The target is Clan AA aspartic protease, from the Bacteroidota/Chlorobiota group.
Target sequence: MGLIGRVTADREARIPLRVRLGEGTERDVDAVIDTGFNGVLGLPTRLIEELGFARVGRERMLLANGEFHFARIYRAIVDLEDRACSVRAVEAGEPLAGMGLLWEHELCIQCIDGGQVDLERLS
Starting nanobody design, numbered sequentially along the chain: QVQLQESGGGLVQAGGSLRLSCAASGSLSGMRALTWYRQAPGKQREWVATMLLYGITNYASSVEGRFTLSRDNAKNTVYLQMNSLKPEDTAVYYCNLIKKKTKYWGQGTQVTVSS

Computed backbone of the complex, before any changes:
Amino acid sequence: MGLIGRVTADREARIPLRVRLGEGTERDVDAVIDTGFNGVLGLPTRLIEELGFARVGRERMLLANGEFHFARIYRAIVDLEDRACSVRAVEAGEPLAGMGLLWEHELCIQCIDGGQVDLERLS
Amino acid sequence: QVQLQESGGGLVQAGGSLRLSCAASGSLSGMRALTWYRQAPGKQREWVATMLLYGITNYASSVEGRFTLSRDNAKNTVYLQMNSLKPEDTAVYYCNLIKKKTKYWGQGTQVTVSS
């Protein structure tokens, strides 16, 4: 049992995720799979502010120019394969699904416009 | 087992509209994806549009802005509204449902767009 997504014309592999703070407030996002991101989830600042996600810390990140910057860390709940998972989210320019979310899954991507993305749990 | 029945195809003049239906014999609960493909004679099957979880939709660039997916859960049906039809839209249209890990195919419905 897994997730199905699609490759866009912009050459991004995307999967649908439901993200929420608690039981009442949720958003559905079409998240970009980013295997170069070793965290779990990235969320846009606008979404964080609209839903009021709780800040739970900060983490130092190495930028491409070699400088460090602090990223705010938030707690979010992601619905994944019929389970609600409490995860750490970072601020990002768009919704991201990182290796932390993909962990213990097989990811198959048909790398063409409209290609299918399959995310299947390894058990 | 889920059975899919496409309907709504037919002959239409260029610029016209049709609405295709993909009706499932059971609940769409647990649907991972419902996709429309089309195949014209002598051509390979072409992806048209997909409805994913949470109602997220994606469209091929050739149909974006003209075709729209929608869903009626009470009727276990997904619709493809096709507007501003062109002769190059002529094809047999197939729906494909992925529910859990199982794929189901309909038999197809012919769409013919005359110039």
């Amino acid at each position: 049992m897994g997730l199905i997504g699609r490759v866009t014309a912009d050459r991004e592999a995307r999967i649908p995720l439901r993200v929420r703070l608690g039981e009442g407030t949720e958003r559905d996002v079409d998240a970009v799979i980013d295997t170069g991101f070793n965290g779990v989830l990235g969320l846009p600042t606008r979404l964080i502010e609209e839903l009021g996600f709780a800040r739970v810390g900060r983490e130092r990140m190495l930028l491409a120019n070699g400088e460090f910057h602090f990223a705010r860390i938030y707690r979010a709940i992601v619905d994944l394969e019929d389970r609600a998972c409490s995860v750490r989210a970072v601020e990002a320019g768009e919704p991201l699904a990182g290796m932390g979310l993909l962990w213990e899954h097989e990811l198959c991507i048909q790398c063409i416009d409209g290609g299918q993305v399959d995310l299947e749990r390894l058990s | 087992q889920v059975q899919l029945q496409e309907s709504g195809g037919g002959l239409v003049q260029a610029g016209g509209s049709l609405r295709l239906s993909c009706a499932a014999s059971g609940s769409l609960s647990g649907m991972r994806a419902l996709t429309w493909y089309r195949q014209a004679p002598g051509k390979q099957r072409e992806w048209v549009a997909t409805m994913l979880l949470y109602g997220i939709t994606n469209y091929a660039s050739s149909v974006e802005g003209r075709f729209t997916l929608s869903r009626d859960n009470a009727k276990n049906t997904v619709y493809l509204q096709m507007n501003s039809l062109k002769p190059e839209d002529t094809a047999v249209y197939y729906c494909n449902l992925i529910k859990k890990k199982t794929k189901y195919w309909g038999q197809g419905t012919q769409v013919t767009v005359s110039s």
Every structure and every effect described here is computed, judged from how the modelled interfaces score, and none has been tested by experiment.

Problem: The starting nanobody is the first working design, and a mutation joins it only if the result is predicted to improve. The first round makes I98L in CDR3. I98 packs on the target's I4. What does leucine do in its place?

Solution: I98L is predicted to bind far more weakly, so I98 stays. The model finds no dependable placement for the variant, which leaves no new contacts to read. Leucine is as greasy as isoleucine but branches differently, so the likely issue is shape rather than polarity.

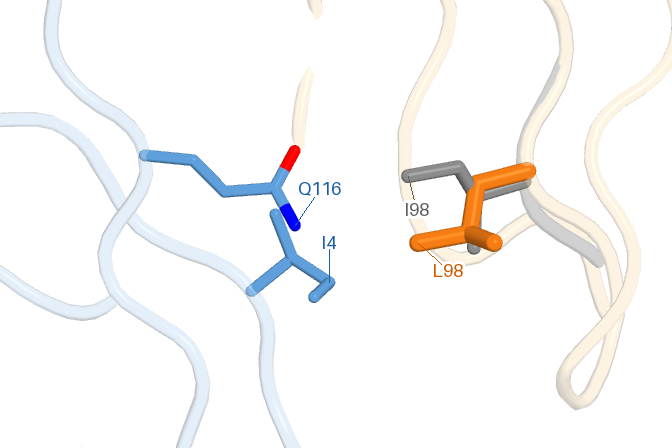
I98L in close-up, with the old side chain in gray, the new one in orange and the target's I4 and Q116 in blue. These views use one predicted model apiece and draw its polar contacts as dashes; the description keeps to bonds found in a majority of the models.

Problem: This round pairs two CDR2 mutations, T50I and I56R. T50 hydrogen-bonds to the target's R6 and packs against it, while I56 packs on the target's P16 and D30. How does the pair fare?

Solution: A large loss of affinity is predicted, and the working design is unchanged. No trustworthy bound pose emerges, so the new contacts are unknown. Isoleucine has no hydroxyl with which to keep the bond to R6, which may contribute, but the two mutations cannot be judged separately.

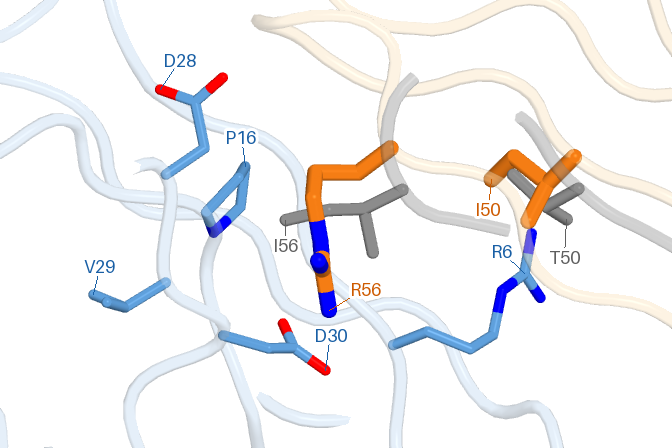
T50I and I56R in close-up, with the target's R6, P16, D28, V29 and D30.

Problem: T35, in CDR1, hydrogen-bonds to the target's R6. The mutation is T35R. Does the longer, charged side chain suit this spot?

Solution: It is expected to reduce affinity severely, and T35 is kept. The modelling does not settle on a bound arrangement. A plausible reason is that arginine is much larger than threonine and brings a positive charge towards R6, which is already positive.

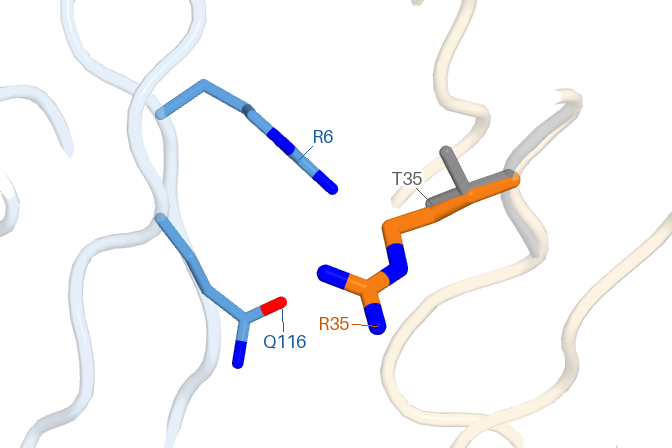
T35R laid onto the earlier design's pose, beside the target's R6 and Q116.

Problem: Two CDR2 residues change together, L52Y and Y54D. L52 packs on the target's I4, G5 and P16; Y54 packs on its P16, L17, R18 and D28. What follows from the swap?

Solution: The variant is predicted to bind much more weakly and is set aside. Its position on the target is too uncertain to describe. Aspartate gives up tyrosine's broad aromatic ring and adds a negative charge near the target's D28, a likely handicap, though L52Y may matter as much.

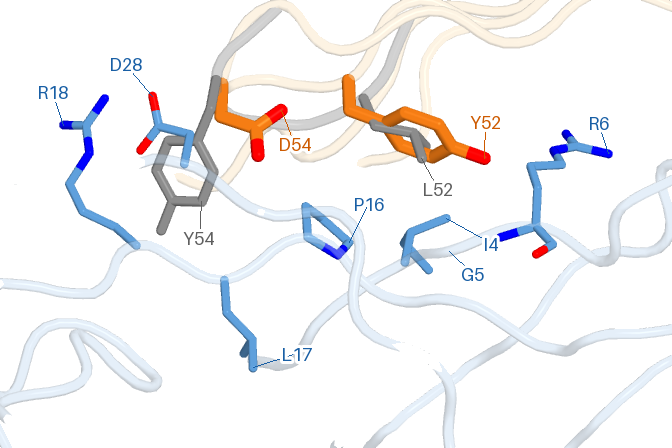
L52Y and Y54D laid onto the earlier design's pose, with the target's I4, G5, R6, P16, L17, R18 and D28.

Problem: The next pair is L53T and Y54F, again in CDR2. L53 packs on the target's P16, and Y54 covers P16, L17, R18 and D28. Phenylalanine keeps the ring of tyrosine but not its hydroxyl. Is the pair tolerated?

Solution: A steep predicted loss sends both mutations away. Once more there is no reliable pose to inspect. Threonine is smaller and more polar than leucine, so it probably offers P16 a poorer greasy surface; how much Y54F adds is unknown.

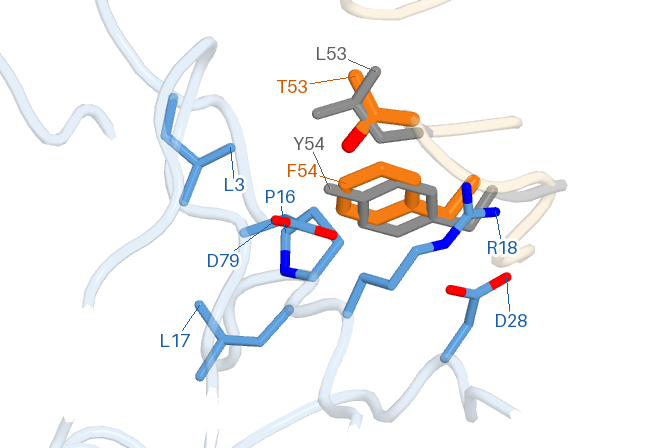
L53T and Y54F in close-up, with the target's L3, P16, L17, R18, D28 and D79.

Problem: K101 sits in CDR3, where it packs on the target's M1 and E120 and forms a salt bridge with E120. The mutation is K101F. Can an aromatic ring replace the charged chain?

Solution: Affinity is expected to fall sharply, so the lysine remains. The model gives no clear view of how the variant would sit. Phenylalanine is uncharged and cannot form a salt bridge with E120, which is the simplest inferred cause.

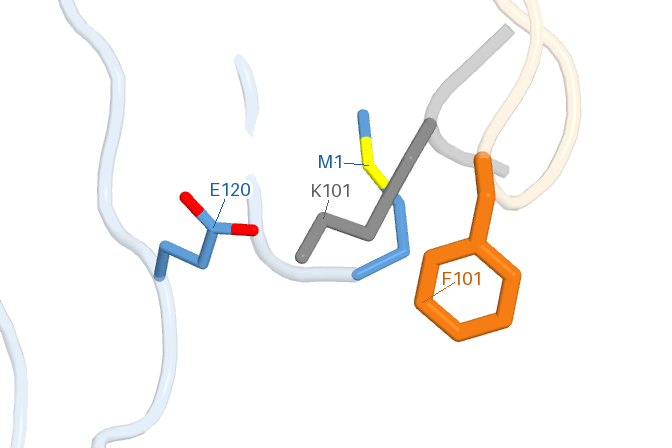
K101F in close-up, with the target's M1 and E120.

Problem: N58, in CDR2, packs on the target's R6. This round makes the single mutation N58H. What does histidine change?

Solution: It is predicted to bind far more tightly, and H58 enters the working design. H58 packs on the target's R6 and also R14, and it hydrogen-bonds to D30. Histidine is larger than asparagine and still polar, so it can probably cover more of the target while pairing with an acidic residue.

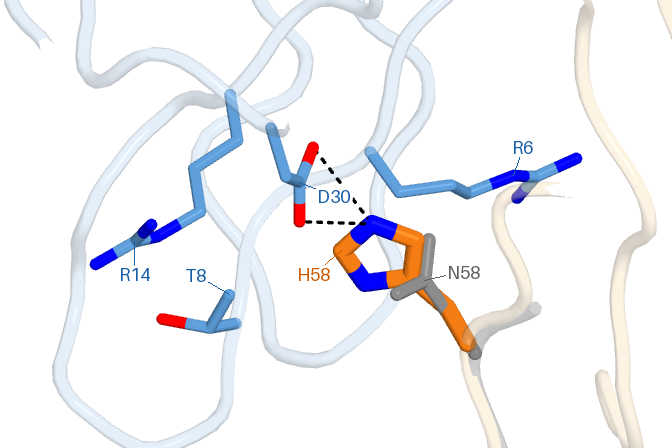
N58H in close-up, with the target's R6, T8, R14 and D30.

Problem: R32K in CDR1 is combined with K103E in CDR3. In the working design, R32 hydrogen-bonds to the backbone of the target's G2 and packs on I4, while K103 has no steady contact with the target. Where does the pair lead?

Solution: It leads to a predicted gain, and both K32 and E103 are carried forward. K32 hydrogen-bonds to the backbone of the target's M1 as well as G2, and packs on G2 and I4. E103 still makes no steady contact, and I56 loses its packing on V29. Lysine keeps the positive charge in a slimmer chain, which may suit this edge, but E103's share is not isolated.

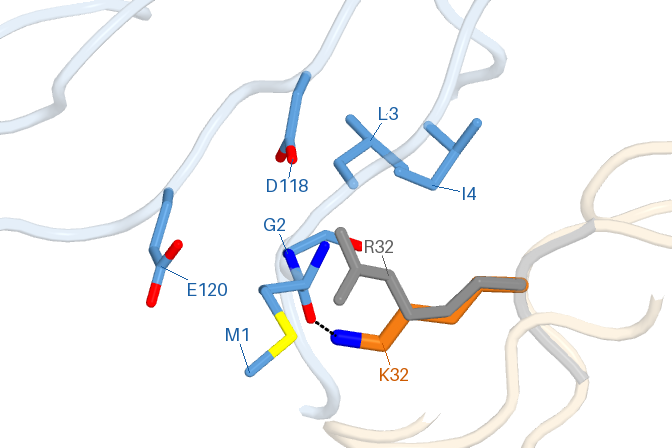
R32K in close-up, with the target's M1, G2, L3, I4, D118 and E120.

Problem: H58 now packs on the target's R6 and hydrogen-bonds to D30. The mutation is H58L. Is greasy bulk enough at this position?

Solution: No: the change is predicted to weaken binding greatly, and H58 stays. L58 still packs on R6, but the bond to D30 is gone. Y37, in the framework, gains a hydrogen bond to R6 without making up the predicted deficit. Leucine's side chain cannot hydrogen-bond, so the missing link to D30 is the likely reason.

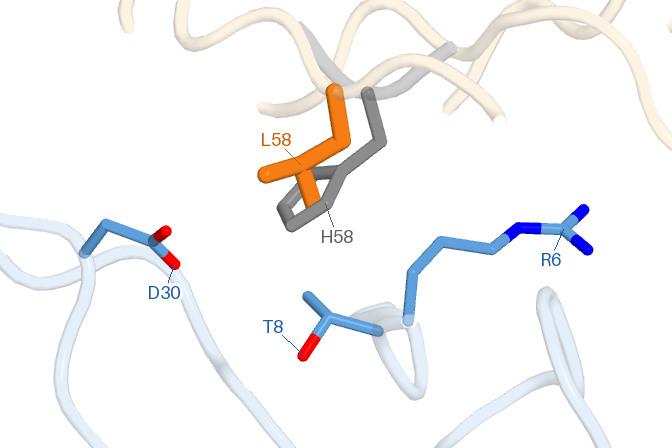
H58L in close-up, with the target's R6, T8 and D30.

Problem: K32Q in CDR1 comes with I98K in CDR3. K32 hydrogen-bonds to the backbone of the target's M1 and G2 and packs on G2 and I4; I98 packs on I4. How does this more polar CDR3 choice work alongside an uncharged residue 32?

Solution: The pair is expected to reduce affinity, by a plain rather than a drastic margin, and is not kept. Q32 holds on to the G2 backbone and I4 but loses the bond to M1. K98 leaves I4 and instead hydrogen-bonds to and packs on the target's Q116. Trading a greasy contact for a polar one may be a poor bargain here, though either mutation could be responsible.

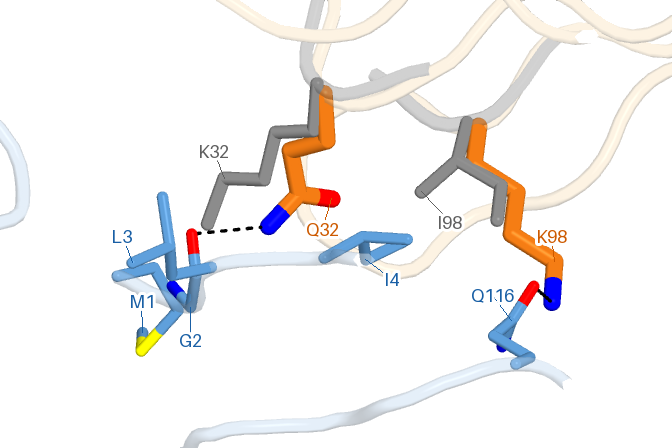
K32Q and I98K in close-up, with the target's M1, G2, L3, I4 and Q116.

Problem: L52Y is now made alone. L52, in CDR2, packs on the target's I4, G5 and P16. Does tyrosine fit without a second mutation beside it?

Solution: The prediction is a large loss, so L52 remains. The variant has no well-defined bound pose. As the only mutation, L52Y carries the blame itself this time, perhaps because tyrosine is bulkier and more polar than leucine.

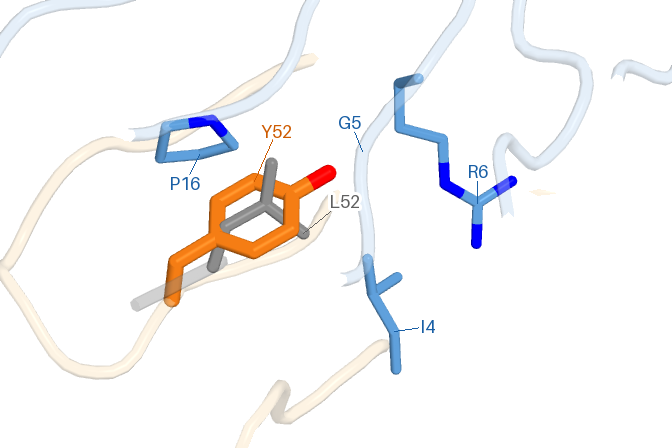
L52Y in close-up, with the target's I4, G5, R6 and P16.

Problem: K32Y in CDR1 is joined by Y54R in CDR2. K32 bonds to the backbone of the target's M1 and G2 and packs on G2 and I4, while Y54 packs on P16, L17, R18 and D28. What happens when the aromatic residue moves from one site to the other?

Solution: The variant is predicted to bind far more weakly, and neither mutation is retained. The calculation leaves its pose unresolved. R54 would bring a positive charge near the target's R18 and lacks a ring, a possible cause, but K32Y is an equally open suspect.

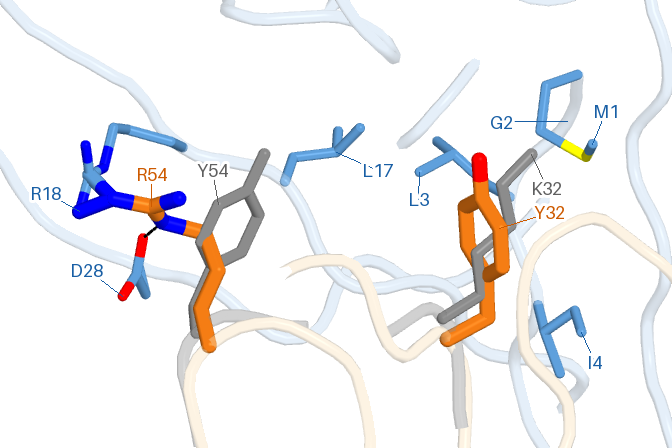
K32Y and Y54R in close-up, with the target's M1, G2, L3, I4, L17, R18 and D28.

Problem: T35E in CDR1 is tried with Y54F in CDR2. T35 hydrogen-bonds to the target's R6, and Y54 packs on P16, L17, R18 and D28. Glutamate carries the charge opposite to that of R6. Does that help?

Solution: Despite the matching charge, a large drop in affinity is predicted, and the working design stands. E35 does form a salt bridge with R6, and F54 keeps all of Y54's packing. Elsewhere, K32 loses its bond to the G2 backbone and T50 its packing on R6. The new salt bridge may come at the expense of those neighbours, but the contacts do not fully explain so large a drop.

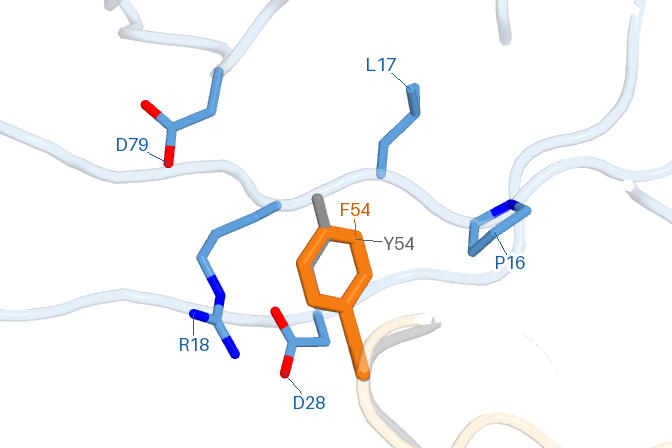
Y54F in close-up, with the target's P16, L17, R18, D28 and D79.

Problem: In the current model K101, in CDR3, only grazes the target's M1. The mutation is K101R, which keeps the positive charge. Does it matter?

Solution: Predicted affinity is essentially unchanged, and K101 is kept. R101 also does no more than brush M1. With the same charge and so little contact, a neutral result is unsurprising.

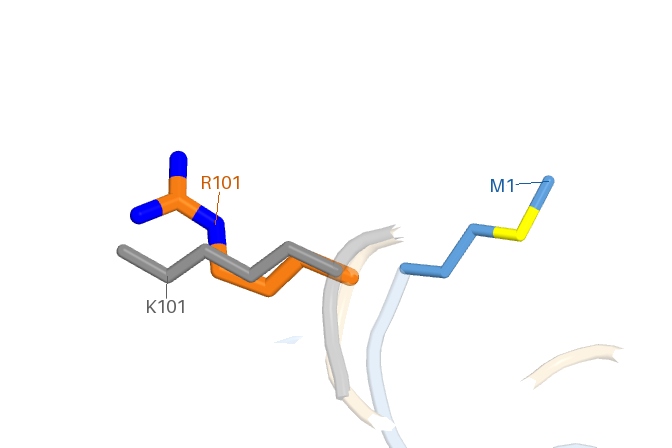
K101R in close-up, with the target's M1.

Problem: This round changes L52T and I56M, both in CDR2. L52 packs on the target's I4, G5 and P16, and I56 on its P16 and D30. How does the surface respond?

Solution: It is expected to bind more weakly, a clear loss though not among the largest, and both original residues stay. T52 has only slight contact with I4, G5 and P16, while M56 shifts its packing to D28 and V29. Threonine is smaller and more polar than leucine, which probably thins the greasy contact, but I56M may share the cost.

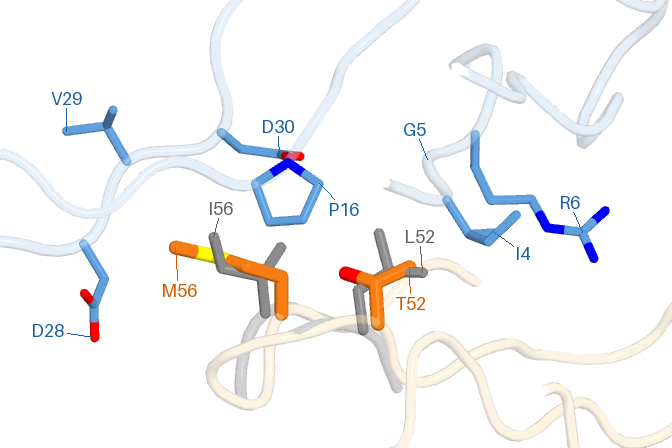
L52T and I56M in close-up, with the target's I4, G5, R6, P16, D28, V29 and D30.

Problem: A33M in CDR1 is paired with T102K in CDR3. A33 packs on the target's I4; T102 has no steady contact. Does a longer greasy chain at 33 find more to hold?

Solution: It does, yet the variant is predicted to bind far more weakly and is dropped. M33 packs on the target's I4, R6 and Q116, and W47 adds packing on D113, but L52 loses I4. K102 remains without steady contact. The larger methionine may crowd out L52, although T102K is not ruled out as a contributor.

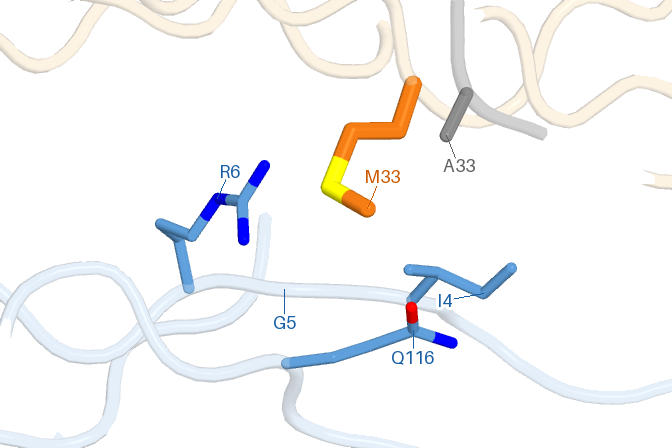
A33M in close-up, with the target's I4, G5, R6 and Q116.

Problem: T50S in CDR2 is combined with K99R in CDR3. T50 hydrogen-bonds to and packs on the target's R6, and K99 has no steady contact. Do these two conservative mutations register?

Solution: They do: the pair is expected to enhance affinity, and S50 and R99 join the working design. S50 repeats T50's contacts with R6, R99 still touches nothing steadily, and Y37 gains a hydrogen bond to R6. Serine keeps the hydroxyl in a smaller side chain, which may ease the fit, but the contacts do not show which mutation is responsible.

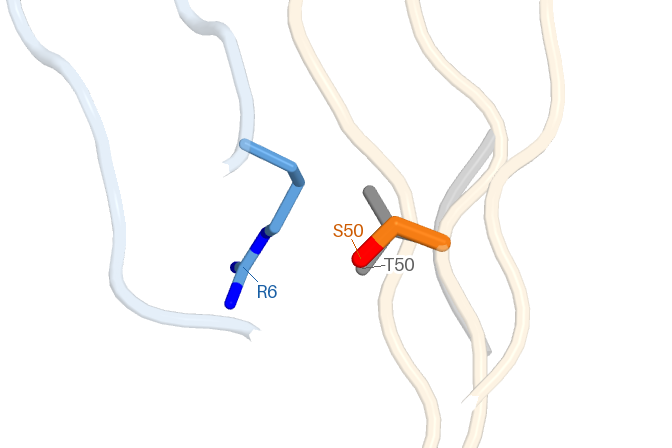
T50S in close-up, with the target's R6.

Problem: L52F in CDR2 is made together with I98L in CDR3. L52 packs on the target's I4, G5 and P16, and I98 also packs on I4. Can two greasy replacements reshape the contact with I4?

Solution: A severe predicted loss follows, and both are rejected. No convincing pose is available. Phenylalanine is bulkier than leucine, which may be unwelcome, but I98L alone already gives a large predicted loss in the starting design, so L52F cannot be judged from this pair.

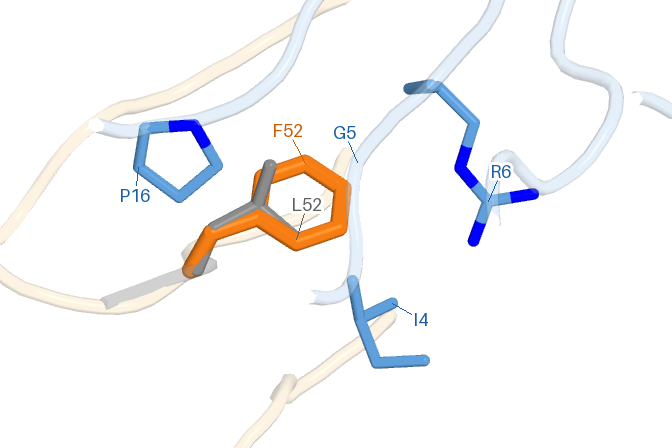
L52F in close-up, with the target's I4, G5, R6 and P16.

The best design overall is the one formed by T50S and K99R on top of N58H, R32K and K103E, and it is predicted to bind far more tightly than the starting nanobody.
Final design: QVQLQESGGGLVQAGGSLRLSCAASGSLSGMKALTWYRQAPGKQREWVASMLLYGITHYASSVEGRFTLSRDNAKNTVYLQMNSLKPEDTAVYYCNLIRKKTEYWGQGTQVTVSS

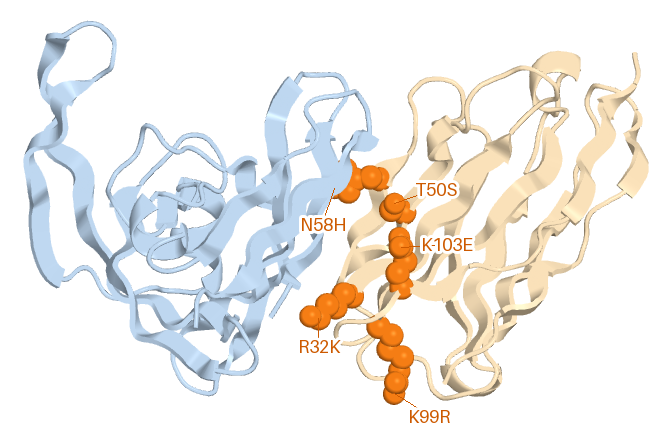
The whole final complex, with the target in pale blue, the binder in pale orange and the side chains that differ from the start as orange spheres.

What, then, does this target want from a binder? The predictions favor a snug greasy patch edged by well-placed polar groups. At binder position 58 they favor histidine, which covers the target's R6 and R14 and bonds to D30; asparagine and leucine both fare much worse. Around R6, small hydroxyl side chains look best: T35, and serine or threonine at 50. Arginine at 35 is strongly disfavored, and glutamate fails there too, though only alongside Y54F.

Against the target's I4, G5 and P16, the predictions favor keeping L52 and I98. Tyrosine at 52 and leucine at 98 each fail alone, while the other replacements fail only in pairs. A small A33 also looks sensible, since methionine comes with a large predicted loss, though with T102K beside it. Y54, L53 and I56 pack along P16 and its neighbours, and every change to them accompanies a loss, always in company, so the advice to leave them alone is cautious.

At position 32, a lysine reaching the target's G2 backbone is the favored choice, again from paired mutations. At 101, a positive charge is safe and phenylalanine is best avoided. The broader lesson is that an extra contact, even a salt bridge to R6, is not worth much in these predictions if neighbouring contacts give way.